# Mutating a nanobody against a DUF4160 protein

The target is a DUF4160 domain-containing protein from Bacteriovoracaceae.

Target sequence: MPKLYEYKGLVIFFYSNEHEPIHVHAQYGDTEGKIEIVLLMGQIVGLKYERVTGRKSLNRSKRLQFEKLVKVLADEIVQSWINYFVLHKKIITKKIDLKL

Starting nanobody, numbered sequentially along the chain: QVQLQESGGGLVQAGGSLRLSCAASGNIRSFNLMGWYRQAPGKERELVASIVRNGLTDYADSVKGRFTISRDNAKNTVYLQMNSLKPEDTAVYYCAAEQFRLSPSTNRYTLVGEYWGQGTQVTVSS

The predicted pose of the binder on its target:
Amino acid sequence: MPKLYEYKGLVIFFYSNEHEPIHVHAQYGDTEGKIEIVLLMGQIVGLKYERVTGRKSLNRSKRLQFEKLVKVLADEIVQSWINYFVLHKKIITKKIDLKL
Amino acid sequence: QVQLQESGGGLVQAGGSLRLSCAASGNIRSFNLMGWYRQAPGKERELVASIVRNGLTDYADSVKGRFTISRDNAKNTVYLQMNSLKPEDTAVYYCAAEQFRLSPSTNRYTLVGEYWGQGTQVTVSS
């Protein structure tokens, strides 16, 4: 599983076997959530938080941190998705050292 | 060096509209995130609306559908259009901006700038 970001136990990642629409996942302990990055004509037009079927949901604090991180870094996440799934490049994990 | 200056506050009747402006002394495209916060007497400061460098916006549930954040890059200004105002919208409104930097040597994002305006009073009478 390519790991994109780490923030105080929150891990932001892709599953290795994914396809469009673009989803990014976050886990914290045994809890998980995902966000669909909605594209229209190559532009990010929205973000949709979703529960992961069969997984415990992120608590409110972790969900808000995840949503802020994806909102701020959405362009980079889309580029990372393209780099990994289309261009077959490795993901280098980045640490988040700012308060989310 | 970066300065944020709010304007457009005032007194308005319930149901009315106001437009707040936040003029920045620097290029607003250099900020990863800009937004509006508000603080009513006796309450904690809360996020009202935010806009990311790429144009994505977000809103507090209490203002969705009534407030719109936007920006004008040529004027280095961020706006908050406030419609259908209610007495509970009464607060001091603050403009804020954040800059992040990725260190290539450590692959760590850090906050390198956090800027606040002085605030502008919005008062909504019933």

Every structure and binding effect here is a computer prediction, not a measurement.

## Candidate 1

Q: The binder's Asn54 hydrogen-bonds to target Asp75, and its Thr110 rests on target Asp97. Binder Tyr109 packs against the target's Leu73 and Ile96, hydrogen-bonds to Glu76 and pairs backbones with Lys95 and Asp97. What do N54R, Y109R and T110N do together?

A: Predicted binding is far weaker, with no reliable pose. Placing charged arginine among greasy side chains at 109 may contribute, but no mutation is isolated.

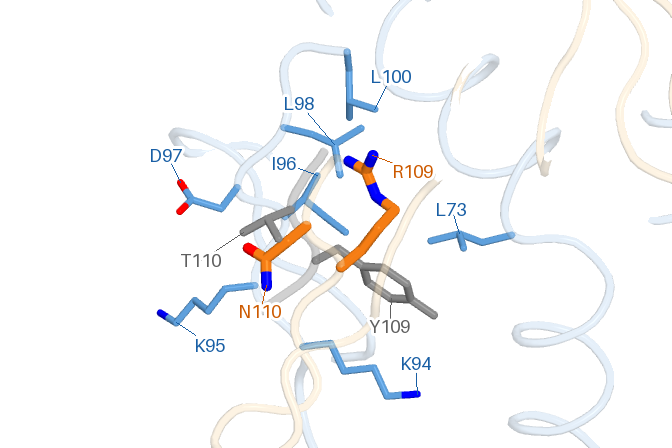
Y109R and T110N are laid onto the earlier pose near target Leu73, Ile96 and Asp97, with old side chains gray, new ones orange and target residues blue. Only one of the repeated predictions is pictured each time, with dashes for its possible hydrogen bonds; the discussion ignores those that don't recur across predictions.

## Candidate 2

Q: Leu56, in the binder's CDR2, touches target Ile44, Val45 and Leu47. How does L56F fare?

A: It outperforms in silico and becomes the parent sequence. Phe56 packs against target Ile44, Leu47 and Lys71, and binder Asn54 and Thr57 gain hydrogen bonds to Lys71, although binder Glu98 loses its salt bridge to target Lys68. The larger ring probably covers this hydrophobic patch better.

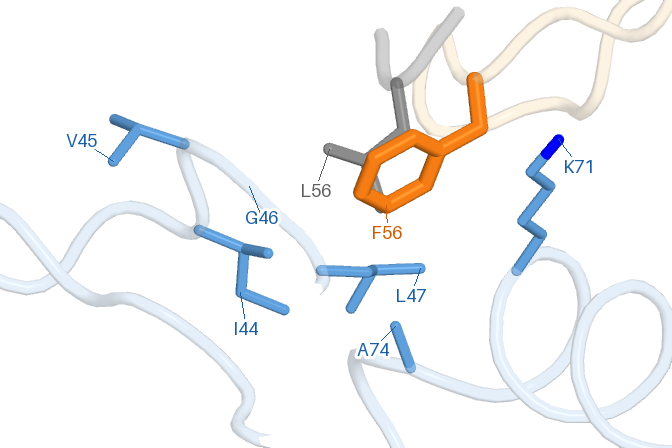
L56F is shown with target Ile44, Leu47 and Lys71.

## Candidate 3

Q: Binder Asn54 bonds to target Lys71 and Asp75, Tyr109 bonds to target Glu76, and Thr110 grazes target Asp97. What follows from N54Q, Y109V and T110V?

A: Computed binding goes down sharply. Gln54 retains the Asp75 bond but not the one to Lys71. Val109 keeps the backbone pairing yet no longer reaches target Leu73 or Glu76, a plausible cause, though the mutations cannot be separated.

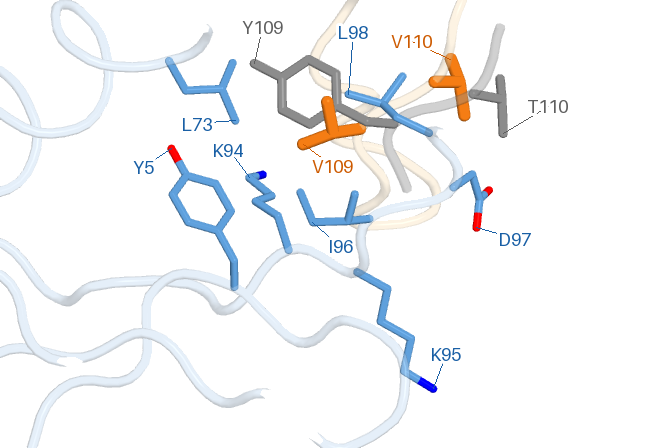
Y109V and T110V appear beside target Leu73, Ile96 and Asp97.

## Candidate 4

Q: Binder Val52 lies against Lys71 and Val72 on a target helix. What is the effect of V52E?

A: The mutation is predicted to be strongly deleterious, and the model finds no dependable pose. Despite the nearby lysine, burying a carboxylate against Val72 is probably costly.

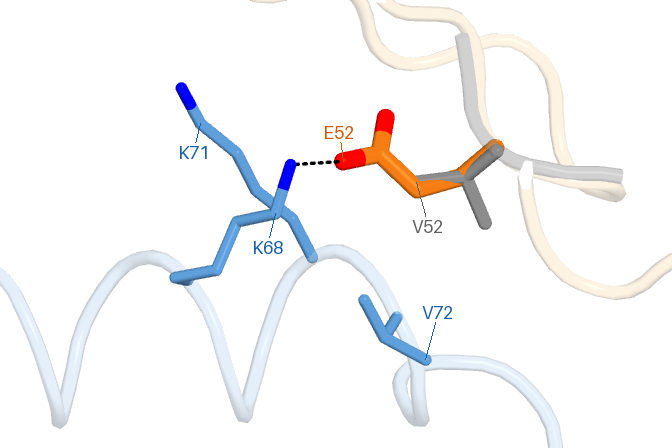
V52E is drawn with target Lys68, Lys71 and Val72.

## Candidate 5

Q: Binder Phe56 covers target Ile44, Leu47 and Lys71. How does F56T compare?

A: It is a much poorer predicted binder, lacking a convincing pose. Threonine is likely too small and polar for this patch.

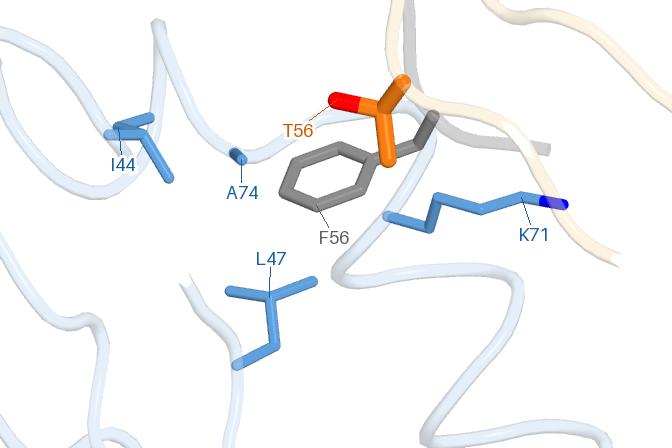
F56T is shown near target Ile44, Leu47 and Lys71.

## Candidate 6

Q: Binder Leu33, in CDR1, touches target Lys68, Thr57 bonds through its backbone to target Lys71, and Leu102, in CDR3, touches target Lys94. What happens with L33F, T57A and L102Y?

A: The candidate underperforms in silico. Phe33 adds contact with target Val72 and Tyr102 stays on Lys94, but Ala57 makes no lasting contact. Binder Asn54 also loses its bond to Lys71, so CDR2 may have shifted, though the responsible mutation is unclear.

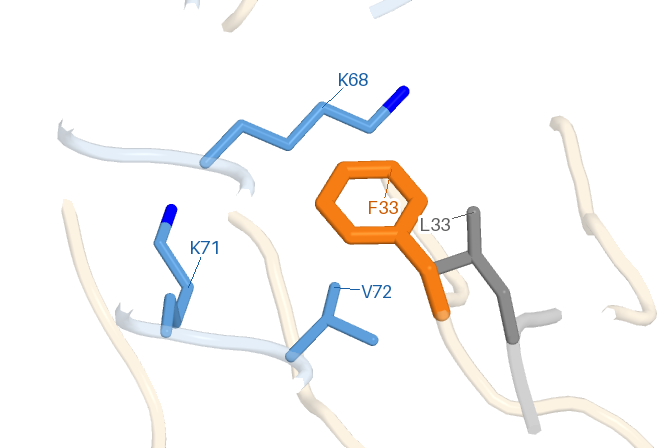
L33F appears with target Lys68, Lys71 and Val72.

## Candidate 7

Q: Phe100, in the binder's CDR3, packs against target Val72, Leu98 and Leu100. What does F100I do?

A: Predicted binding is weaker. Ile100 reaches only Leu98, which suggests that spanning the target's helix and C-terminal tail takes a larger hydrophobic side chain.

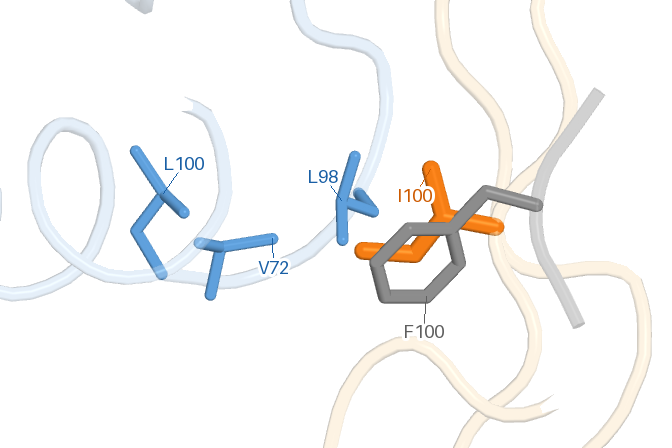
F100I is drawn beside target Val72, Leu98 and Leu100.

## Candidate 8

Q: Binder Val52 and Phe100 both touch target Val72, while binder Phe56 lies on target Ile44 and Leu47. How do V52Y, F56R and F100G fare?

A: Computed binding drops steeply, and no trustworthy pose emerges. Crowding at 52, charge at 56 and the missing side chain at 100 could each disrupt hydrophobic packing.

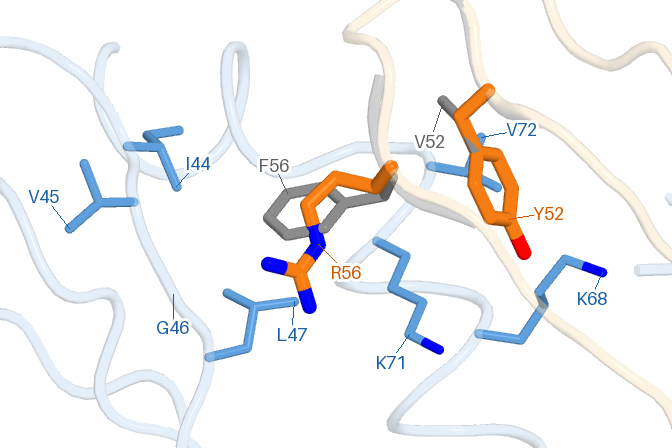
F56R and V52Y are overlaid on the earlier pose near target Ile44, Leu47, Lys71 and Val72.

## Candidate 9

Q: Binder Leu111 only brushes target Leu98. What comes of L111I?

A: The swap is predicted to be neutral, and the parent sequence stays. Ile111 skims target Leu98 and Lys99, probably too lightly for its shape to matter.

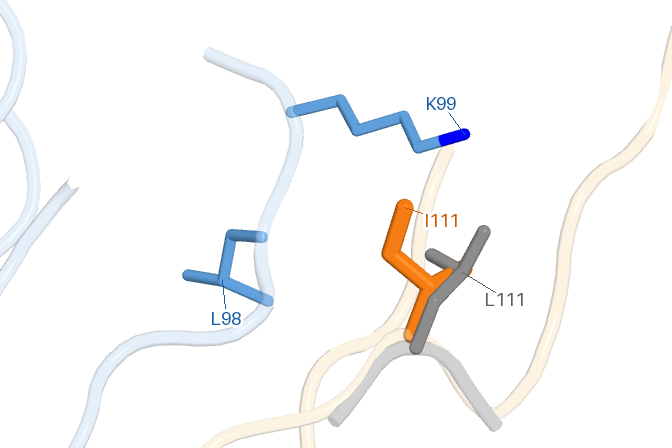
L111I is shown with target Leu98 and Lys99.

## Candidate 10

Q: Binder Tyr109 sits among target Leu73, Ile96 and Leu98 and hydrogen-bonds to target Glu76. What is the effect of Y109F?

A: It underperforms by a wide margin in silico. Phe109 preserves the packing and backbone pairing, but the Glu76 bond disappears, as does the bond from binder Asn54 to target Asp75. Since only a hydroxyl is removed, its bond to Glu76 appears central.

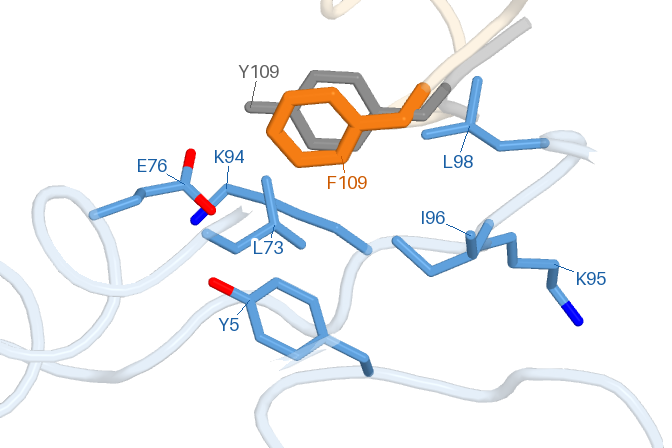
Y109F appears among target Leu73, Glu76, Ile96 and Leu98.

## Candidate 11

Q: Binder Asp58 forms a salt bridge with target Lys71, Leu102 touches target Lys94, and Tyr109 bonds to target Glu76. What do D58E, L102I and Y109E do?

A: They give a far poorer predicted binder with no credible pose. Glu109 would remove the ring and bring negative charge near Glu76, a likely problem, though the other mutations may contribute.

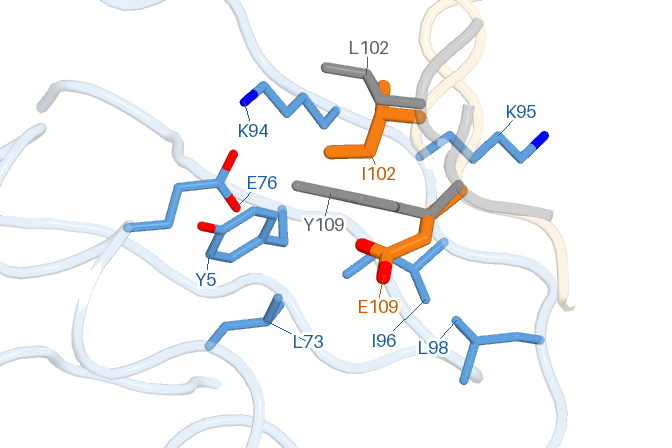
Y109E and L102I are drawn with target Leu73, Glu76, Lys94 and Ile96.

## Candidate 12

Q: Binder Leu102 touches target Lys94, and Leu111 grazes target Leu98. Binder Arg108 forms a salt bridge with target Asp97 while lying against the like-charged Lys95. How do L102Y, R108T and L111T fare?

A: Predicted binding is stronger, and this candidate becomes the parent sequence. Tyr102 packs on Lys94, Thr108 keeps the Lys95 contact without repulsion or salt bridge, and Thr111 hydrogen-bonds to the backbone of target Lys99. That new bond may help, but the gain belongs to the combination.

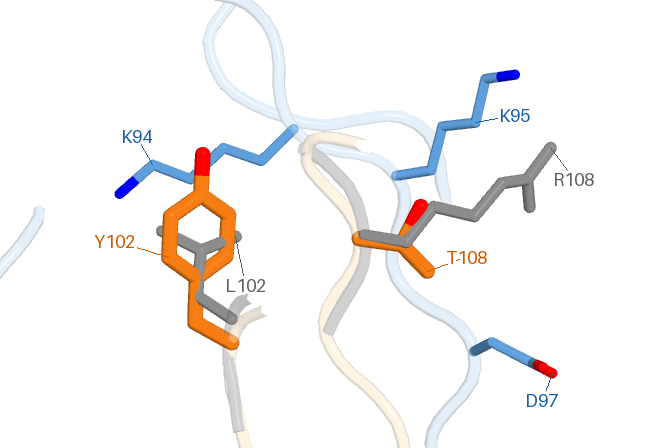
R108T and L102Y are shown near target Lys94, Lys95 and Asp97.

## Candidate 13

Q: Binder Thr108 rests on Lys95 in a target strand. What does T108E do?

A: Computed binding barely moves, so Thr108 stays. Glu108 packs on Lys95 without forming a salt bridge, and nearby target Asp97 may offset any attraction.

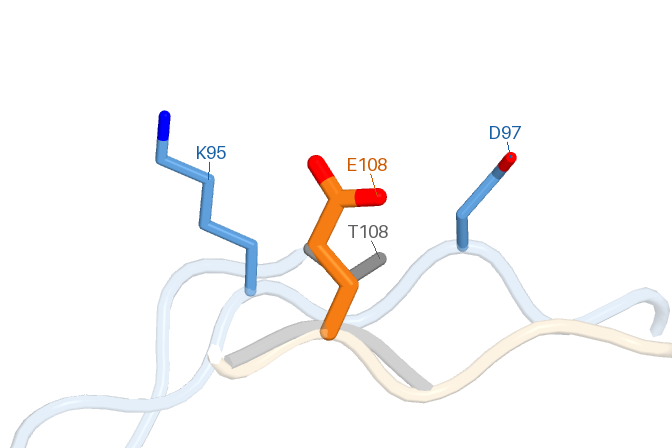
T108E appears beside target Lys95 and Asp97.

## Candidate 14

Q: With binder Thr108 still against target Lys95, what follows from T108R?

A: The reversion is predicted to be neutral and is not kept. Arg108 again lies near the positive Lys95, without regaining the Asp97 salt bridge. This position seems indifferent to charge, so the gain in candidate 12 more likely comes from Tyr102, Thr111 or both.

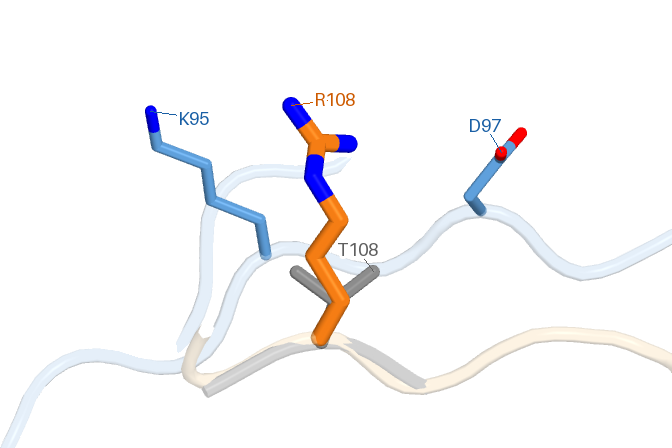
T108R is drawn with target Lys95 and Asp97.

## Candidate 15

Q: Binder Ser50, in CDR2, now hydrogen-bonds to target Lys68. How does S50D compare?

A: It performs about equally in silico, and Ser50 is retained. Binder Asp50 and Asp58 both gain salt bridges to Lys68, but the cost of stripping water from the charges may cancel the benefit.

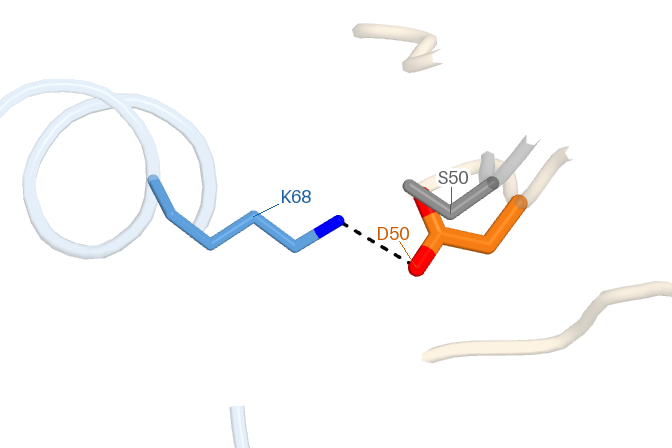
S50D is shown with target Lys68.

## Candidate 16

Q: Binder Asn107 pairs backbones with target Lys95, Thr110 packs on target Asp97, and Thr111 bonds to the backbone of target Lys99. What happens with N107S, T110K and T111M?

A: Computed binding falls a long way. Ser107 keeps the pairing, but Lys110 and Met111 hardly touch the target, and the Lys99 bond is gone. Binder Leu33, Ser50 and Thr57 also lose their helix contacts, suggesting a broader loosening that cannot be assigned to one mutation.

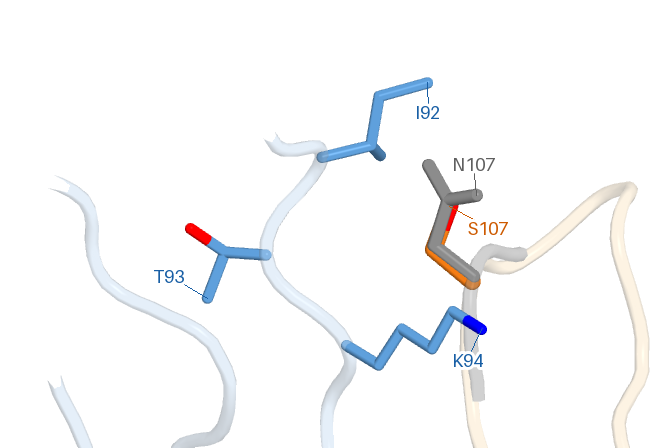
N107S appears near target Ile92, Thr93 and Lys94.

## What the predictions favor

The best design is candidate 12, carrying L56F, L102Y, R108T and L111T. Its predicted binding is far stronger than the starting nanobody's, and its interface is modelled with confidence.

Final sequence: QVQLQESGGGLVQAGGSLRLSCAASGNIRSFNLMGWYRQAPGKERELVASIVRNGFTDYADSVKGRFTISRDNAKNTVYLQMNSLKPEDTAVYYCAAEQFRYSPSTNTYTTVGEYWGQGTQVTVSS

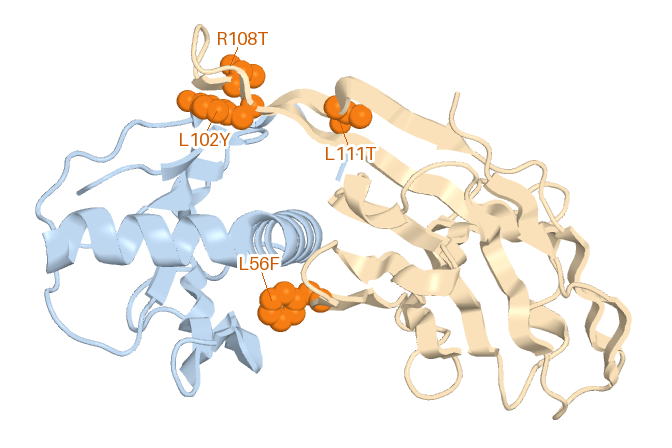
The final complex shows the target in pale blue, the binder in pale orange and the side chains that differ from the start as orange spheres.

The predictions favor a binder whose CDR3 pairs backbones with the target strand at Lys95 and Asp97, with tyrosine at 109 supplying both a ring for hydrophobic packing and a hydroxyl for target Glu76. They favor phenylalanine at binder position 56, over target Ile44 and Leu47, and at 100, between target Val72 and the tail. Compact, nonpolar valine suits binder position 52.

Tyrosine at 102 and threonine at 111 are favored as part of a combination, while binder position 108 accepts threonine or either charge. Extra salt bridges to target Lys68 bring no predicted gain. The changes to avoid are smaller side chains at binder positions 56 and 100, an acid at 52, and loss of the Tyr109 hydroxyl.